Student: Here is the target, a bacterial SPOR domain-containing protein: MPDTSKIINGKKFMWDFVIYESKKEAQDLMQKFKDDGFEVELIEEENKYLLYTRRVVTEIVVEGEAPV

And here is the starting design, an 83-residue minibinder: GRYRYTLEQVAAIMIEHVFRDPALYRRWRRRFARKYGPEFYARLDGPEGREAFADALHFYITQRAPRDVSFRSHAALLALVRQ

Modelled complex:
């Protein structure tokens, strides 16, 4: 089973939990992730393809009291 | 007040919340077993299981995060992992 995350260029990327048999299929999904605001790395392992994804977000703001 | 987090910090808050609640944790394990299959479920019982669970939940959070990156309260943030 592939690693569930990888550090790539100093950033943590999460596997999308799909093993792609074709490079074209992986590239199509990669573009879809990028269109949805993700950074994506395509990795080939043993004639199969994996997508490692990271959502690009500047910051998340939460109002109110601090968490316990 | 107003709290500003990175996505990793938000993920950590949500993940810790799930680990603290055994019923919520079991529900997420069942969801992952159903969604990702038996090989992943077996990984959760292994020595890297806590990290694998956290990564799966982190991926889920990034898929489901609202386009608006602000929340009215920490309870609203945690609601993303409580259903």
């Amino acid at each position: 089973m592939p690693d569930t995350s990888k550090i790539i260029n100093g950033k943590k990327f999460m596997w999308d939990f799909v093993i792609y048999e074709s490079k074209k299929e992986a590239q199509d999904l990669m573009q879809k992730f990028k269109d949805d605001g993700f950074e994506v790395e395509l990795i080939e392992e043993e004639n199969k393809y994996l997508l490692y994804t990271r959502r690009v977000v500047t910051e998340i703001v939460v109002e109110g009291e601090a968490p316990v | 007040g107003r709290y500003r987090y990175t996505l990793e910090q938000v993920a950590a808050i949500m993940i810790e919340h799930v680990f603290r609640d055994p019923a919520l944790y079991r529900r997420w394990r069942r969801r992952f077993a159903r969604k990702y299959g038996p090989e992943f479920y077996a990984r959760l019982d292994g020595p890297e299981g806590r990290e694998a669970f956290a990564d799966a939940l982190h991926f889920y959070i990034t898929q489901r995060a609202p386009r608006d990156v602000s929340f009215r309260s920490h309870a609203a943030l945690l609601a993303l992992v409580r259903q």

How does it sit?

Tutor: Its first strand and the loop around F71 form backbone hydrogen bonds with target residues I60 to G64. Its third and fourth helices cover a patch around target M1, M14 and F17. All the structures and binding effects we discuss are computed, not measured. Each step makes replacements in the baseline, the best binder so far.

Student: The first step is Y3R, A56Y and Q63E. Y3 contacts target V62 and A66, A56 rests on target F17, and Q63 only grazes the surface. Do they weaken or strengthen predicted binding?

Tutor: They weaken it greatly, leaving no reliable pose. Tyrosine may not fit alanine's space, but the three changes can't be separated.

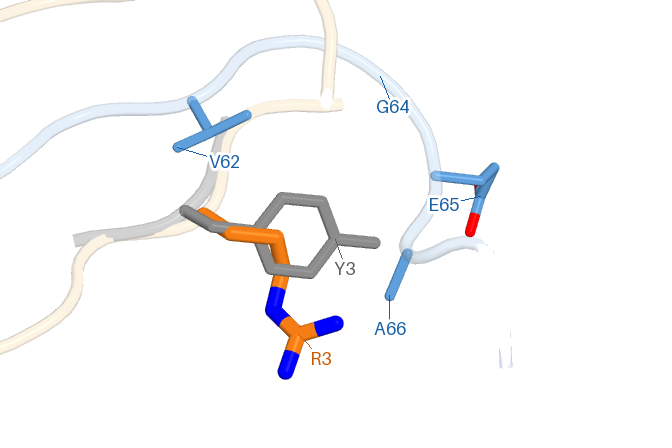
Y3R beside target V62 and A66, with the old side chain gray, the new one orange and target residues blue. Only one of the repeated predictions is pictured each time, with dashes for its possible hydrogen bonds; a bond that most other predictions lack is treated as absent in the text.

Student: Binder D55 hydrogen-bonds to target T4 and S5 and forms a salt bridge with K12, while R72 brushes target E63 and G64. Would binding be better or worse after D55E and R72S?

Tutor: Much worse, the prediction says, with no settled placement. Glutamate keeps the charge, but its extra length might misalign those bonds.

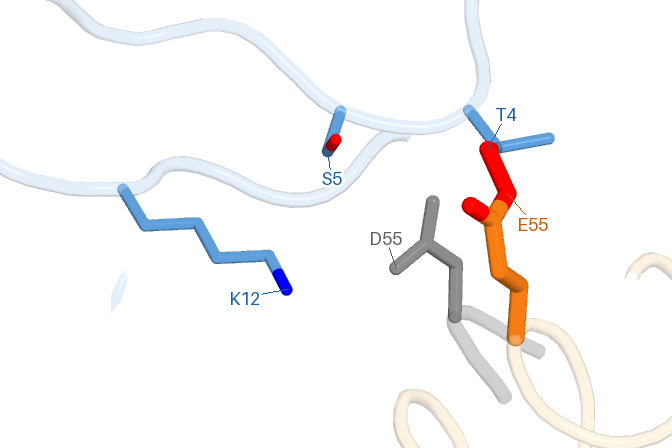
D55E beside target T4, S5 and K12.

Student: Binder F40 lies against target M1 and F17, and L77 hardly reaches target V62. How do F40A and L77K look?

Tutor: Poor; predicted binding deteriorates sharply and the pose is uncertain. Alanine probably leaves a hollow, and lysine could disturb the binder's own packing.

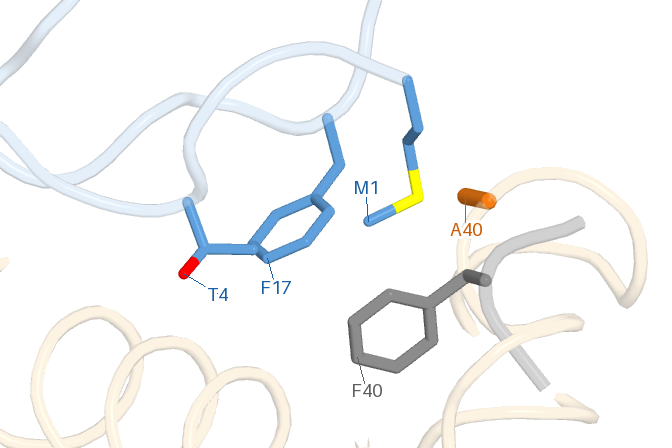
F40A laid onto the earlier design's pose, near target M1, T4 and F17.

Student: Next come Y3M, S70A and F71W. Y3 contacts target V62 and A66, S70 meets target V61, and F71 covers target I60 and V62 while pairing with that strand. Is this predicted to be the better binder?

Tutor: No, far worse, without a trustworthy pose. Tryptophan may be too large there, though it isn't tested alone.

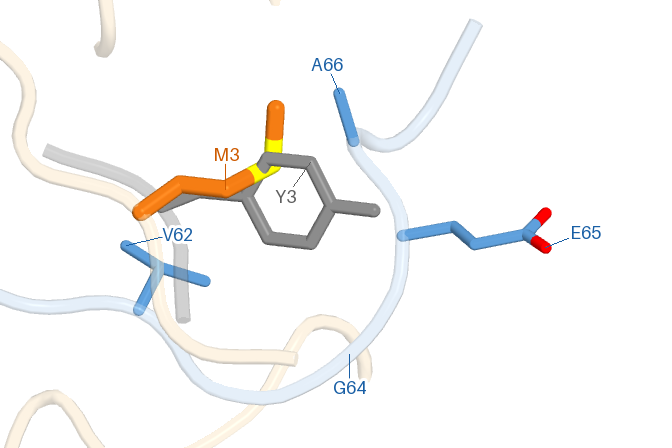
Y3M beside target V62, E65 and A66.

Student: Do Y3H, A56V and L77F weaken or strengthen binding? The old residues sit against target V62 and A66, against F17, and just within reach of V62, respectively.

Tutor: They weaken it greatly in the prediction, and no clear pose emerges. Both variants enlarging binder A56 fare badly, hinting at little room beside target F17.

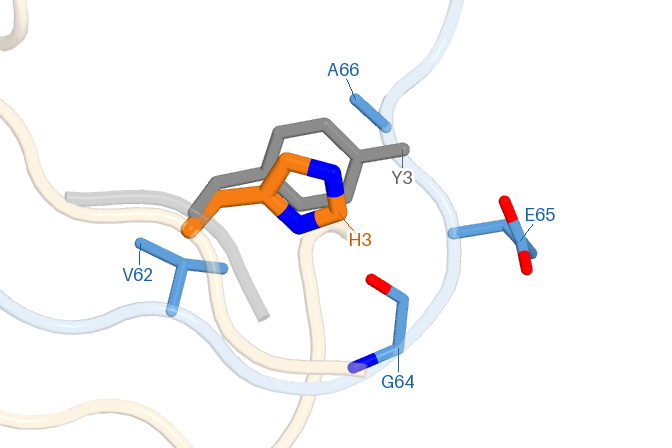
Y3H beside target V62, E65 and A66.

Student: Binder S70 touches target V61. H74 lies on target V62, A66 and P67 and hydrogen-bonds to the E65 backbone. Better or worse after S70A and H74D?

Tutor: Far worse, apparently; the model finds no convincing complex. Aspartate would put a charge against largely nonpolar residues and might lose that bond.

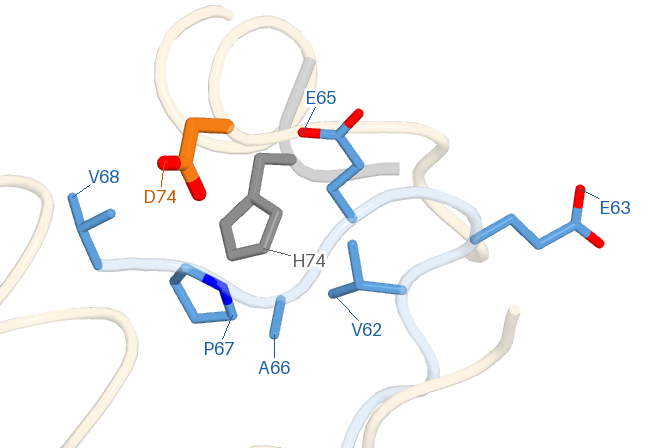
H74D among target V62, E65, A66 and P67.

Student: How do D55W, Q63F and H74L look? D55 bonds to target T4, S5 and K12, Q63 skims target F33, F38 and R55, and H74 holds the target's tail.

Tutor: Poor, with a steep predicted decline and no dependable pose. Trading polar groups for hydrophobic ones probably sacrifices hydrogen bonds and the salt bridge.

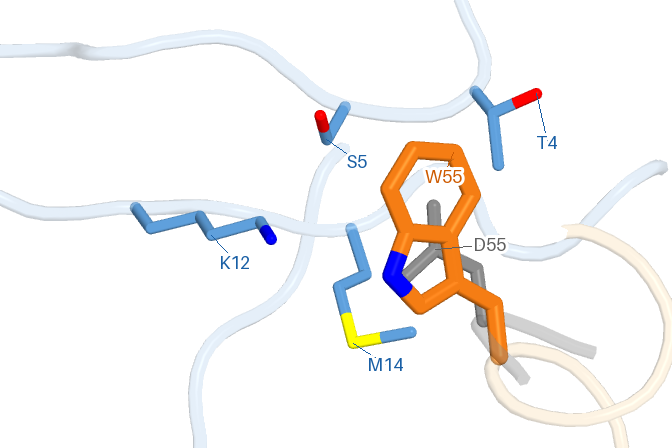
D55W near target T4, S5, K12 and M14.

Student: Binder R4 pairs its charge with target E59, R43 hydrogen-bonds to the target M1 backbone, and A65 makes a backbone bond to target R55. Is the R4I, R43Q, A65G variant predicted better?

Tutor: No, much worse, and its placement is unresolved. Isoleucine can't form the salt bridge, and glycine may loosen the loop.

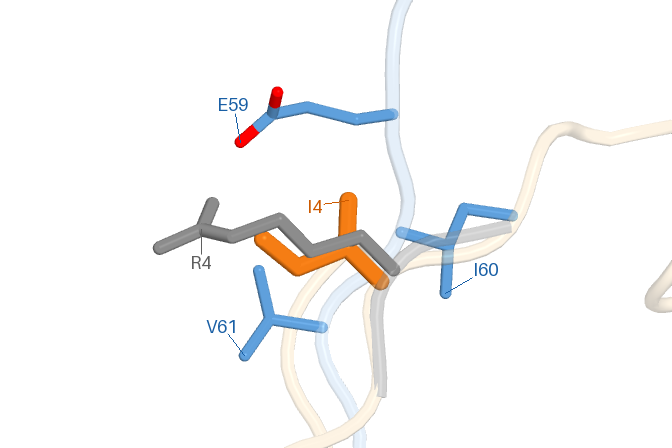
R4I beside target E59, I60 and V61.

Student: Binder V69 contacts target I60 and V61, R72 grazes target E63 and G64, and H74 holds the tail. Do V69I, R72Y and H74L weaken or strengthen binding?

Tutor: They weaken predicted binding greatly, again with no reliable pose. Every variant lacking H74 has done so, which suggests it matters, though it never changes alone.

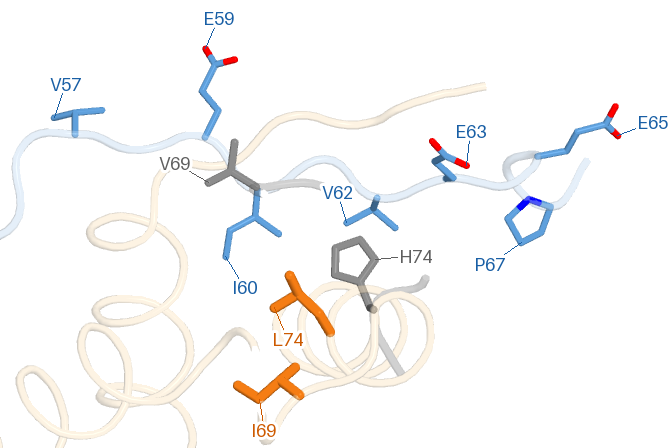
H74L and V69I near target V57, I60, V62, E65 and P67.

Student: Binder R2 leans on target V61 and forms a salt bridge with E63, and A65 has its backbone bond to target R55. Better or worse after R2A and A65L?

Tutor: Far better by the prediction, so both enter the baseline. A2 scarcely touches the target, while L65 keeps the backbone bond and reaches target I60. Binder T62 gains target F38 and binder P66 bonds to target R55, although Y3 loses its bond to target A66. The added hydrophobic packing plausibly helps, but either replacement could contribute.

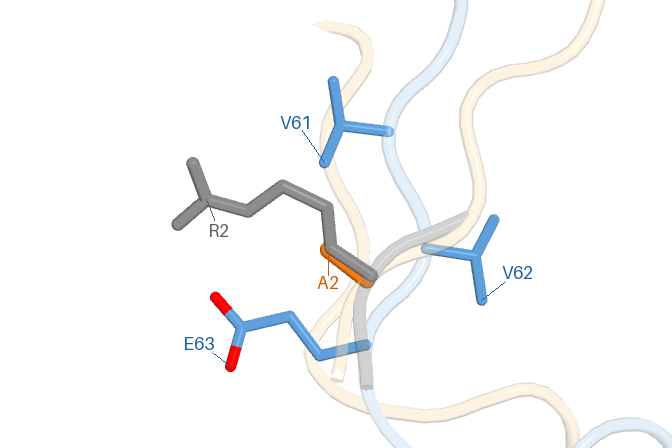
R2A beside target V61, V62 and E63.

Student: Binder E51 barely meets target T4 and S5, and H58 rests on target M14. How do E51D and H58F look?

Tutor: Poor; predicted binding falls a long way. D51 makes no lasting contact, F58 still meets target M14, and binder T62 loses target F38. Those small shifts don't explain so large a drop.

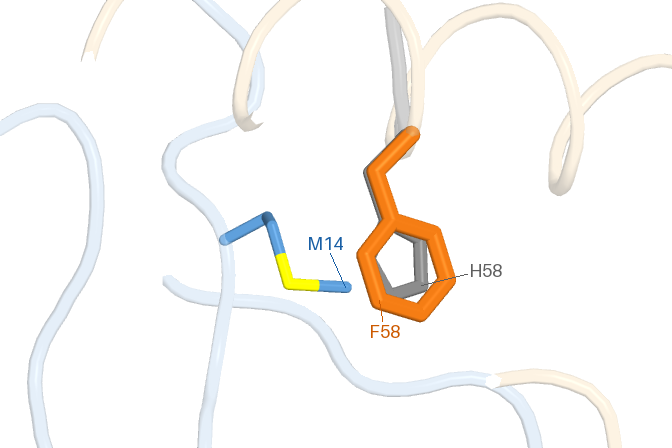
H58F beside target M14.

Student: Binder L7 now rests on target R55, and F40 on target M1 and F17. Is the L7I, F40I variant predicted better?

Tutor: No, comparable, so the baseline stays. I7 moves onto target I60, and I40 trades target F17 for W15. Binder A52 gains target T4, but binder E39 and R43 lose bonds to target M1. Gains and losses may cancel.

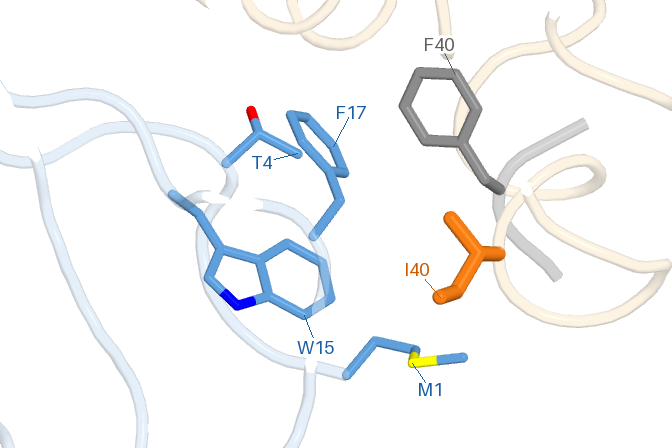
F40I near target M1, T4, W15 and F17.

Student: Do D55H and L78F weaken or strengthen binding? D55 bonds to target T4, S5 and K12, and L78 has no steady target contact.

Tutor: They weaken it greatly in the model, leaving the pose in doubt. Longer, bulkier and uncharged alternatives to D55 have all fared badly, always with other changes, suggesting a need for a short acid.

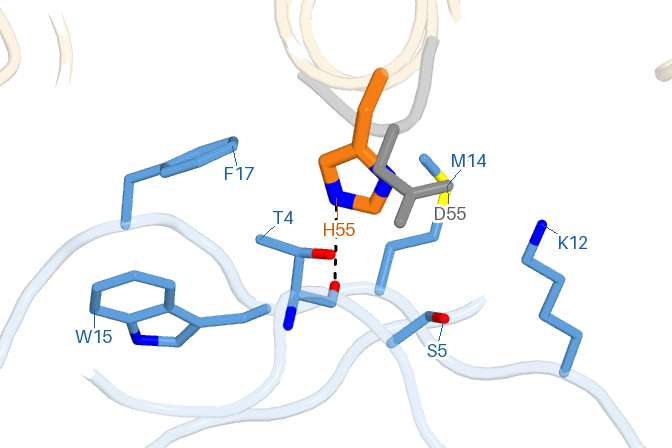
D55H near target T4, S5 and K12.

Student: Binder Y5 and F71 both contact target I60 and V62, and R67 brushes target R55. Better or worse after Y5F, R67I and F71L?

Tutor: Much worse, as predicted, with no credible pose. Leucine may cover the strand less well than phenylalanine, but any of the three could be responsible.

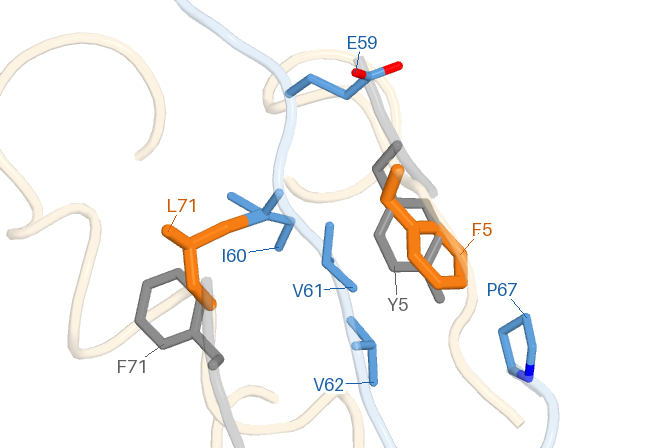
F71L and Y5F beside target I60, V61 and V62.

Student: How do H58Y, F59E and F71Q look? H58 touches target M14, F59 nestles among target M14, D16, F17 and F33, and F71 covers target I60 and V62.

Tutor: Poor; modelled binding deteriorates severely and no pose holds. Two hydrophobic rings become polar, and the new glutamate would face target D16, probably repelling it.

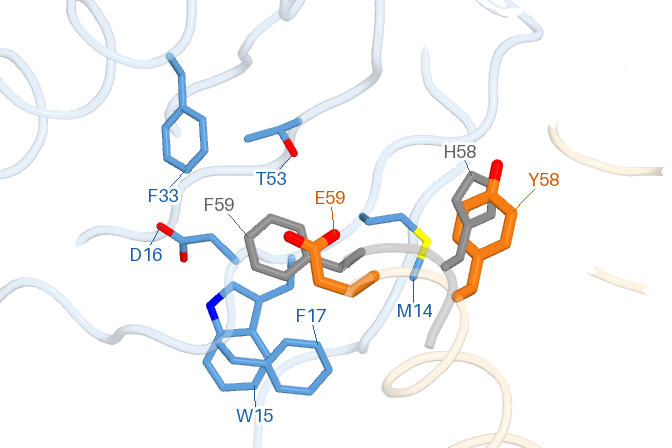
F59E and H58Y among target M14, D16, F17 and F33.

Student: Binder L7 rests on target R55, and T62 lies against target F38 and R55, with a backbone bond to the latter. Is the L7I, T62S variant predicted better?

Tutor: Yes, better, and both are carried forward. I7 meets target I60, while S62 keeps F38 and the bond but stops packing against R55. Serine may ease crowding, or L7I may bring a benefit that F40I masked earlier.

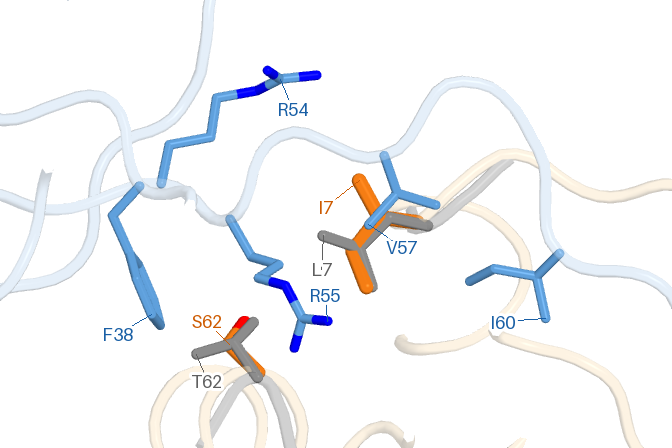
T62S and L7I near target F38, R55 and I60.

Student: Binder Y5 pairs with the target I60 backbone and covers V62, and E8 now forms a salt bridge with target R54. Do Y5R and E8A weaken or strengthen binding?

Tutor: They weaken it, according to the prediction. R5 keeps the backbone bond, but the salt bridge goes. Binder positions 5 and 74 both lose target V62, which binder Y3 picks up along with target P67, apparently without compensating.

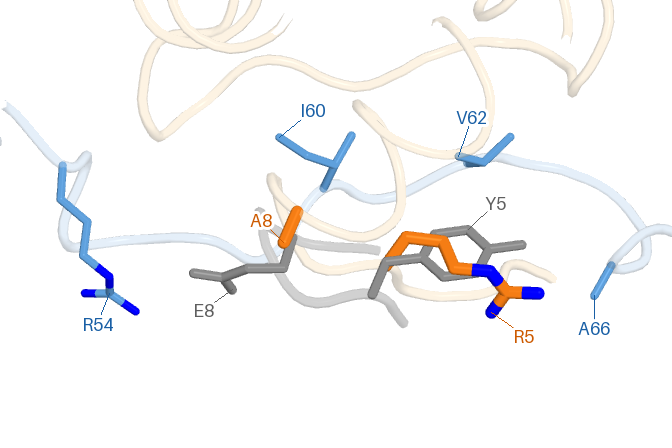
Y5R and E8A near target R54, I60 and V62.

Student: Binder Y3 contacts target V62, E65 and A66, R67 grazes target R55, and V69 lies on target V57 and I60 while bonding to V61. Better or worse after Y3R, R67K and V69E?

Tutor: Better, the prediction says, and all three join the baseline. R3 keeps only its backbone bond to V62, and K67 remains marginal. E69 retains V57 and V61, while binder L65 regains target I60. The acid may suit nearby target R55, though no salt bridge appears. Evidently Y3R can be tolerated, so its companions or the older baseline may explain the first step.

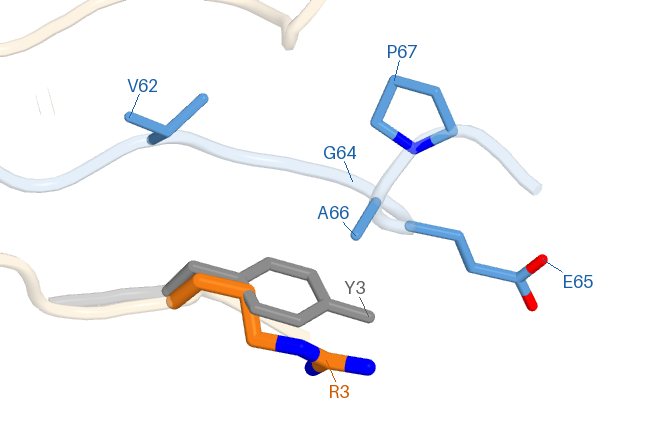
Y3R beside target V62, E65 and A66.

Student: Binder H58 rests on target M14, and E69 contacts target V57 and V61. How do H58I and E69R look?

Tutor: Poor; predicted binding declines, so the baseline stands. Both keep those contacts, but R69 brings positive charge close to target R55. Binder F59 also loses target M14, while F40 gains target T4. Repulsion is a likely contributor, though H58I may share the blame.

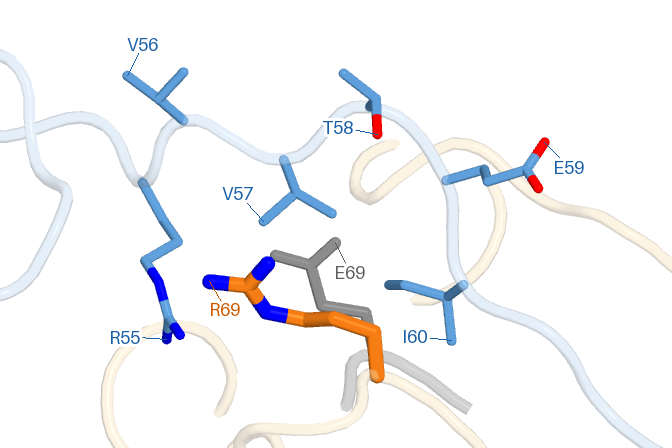
E69R near target R55, V57 and I60.

Student: Which design is best overall?

Tutor: The one carrying R2A, Y3R, L7I, T62S, A65L, R67K and V69E. It is predicted to bind far better than the start, with a confidently modelled interface. Its sequence is: GARRYTIEQVAAIMIEHVFRDPALYRRWRRRFARKYGPEFYARLDGPEGREAFADALHFYISQRLPKDESFRSHAALLALVRQ

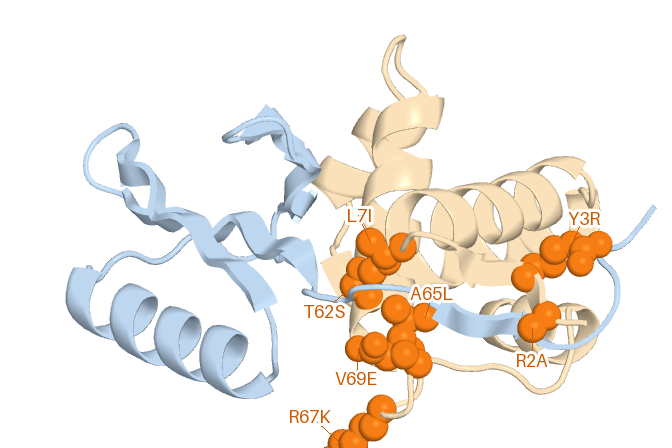
The whole final complex, with the target pale blue, the binder pale orange and side chains differing from the start as orange spheres.

Student: So what does this target want from a binder?

Tutor: The predictions favor backbone pairing along target I60 to G64, supplied by binder positions 1, 3, 5, 69 and 71. Hydrophobic side chains cover that strand: I7, V10 and L65 on target I60, and the rings of Y5 and F71 on target V62. Binder H74 holds the tail.

On the patch around target M1, M14 and F17, they favor binder F59, a sizeable hydrophobic residue at 40, a small one at 56 and histidine at 58. Serine suits binder position 62, beside target F38. The favored charge pairs are binder D55 with target K12, R4 with target E59, and E8 with target R54, while the starting salt bridge to target E63 appears dispensable.

They argue against replacing binder D55, F71 or H74, enlarging A56, putting an acid at 59, or bringing positive charge to 69, near target R55. Since every step combines replacements, each of these preferences remains an inference.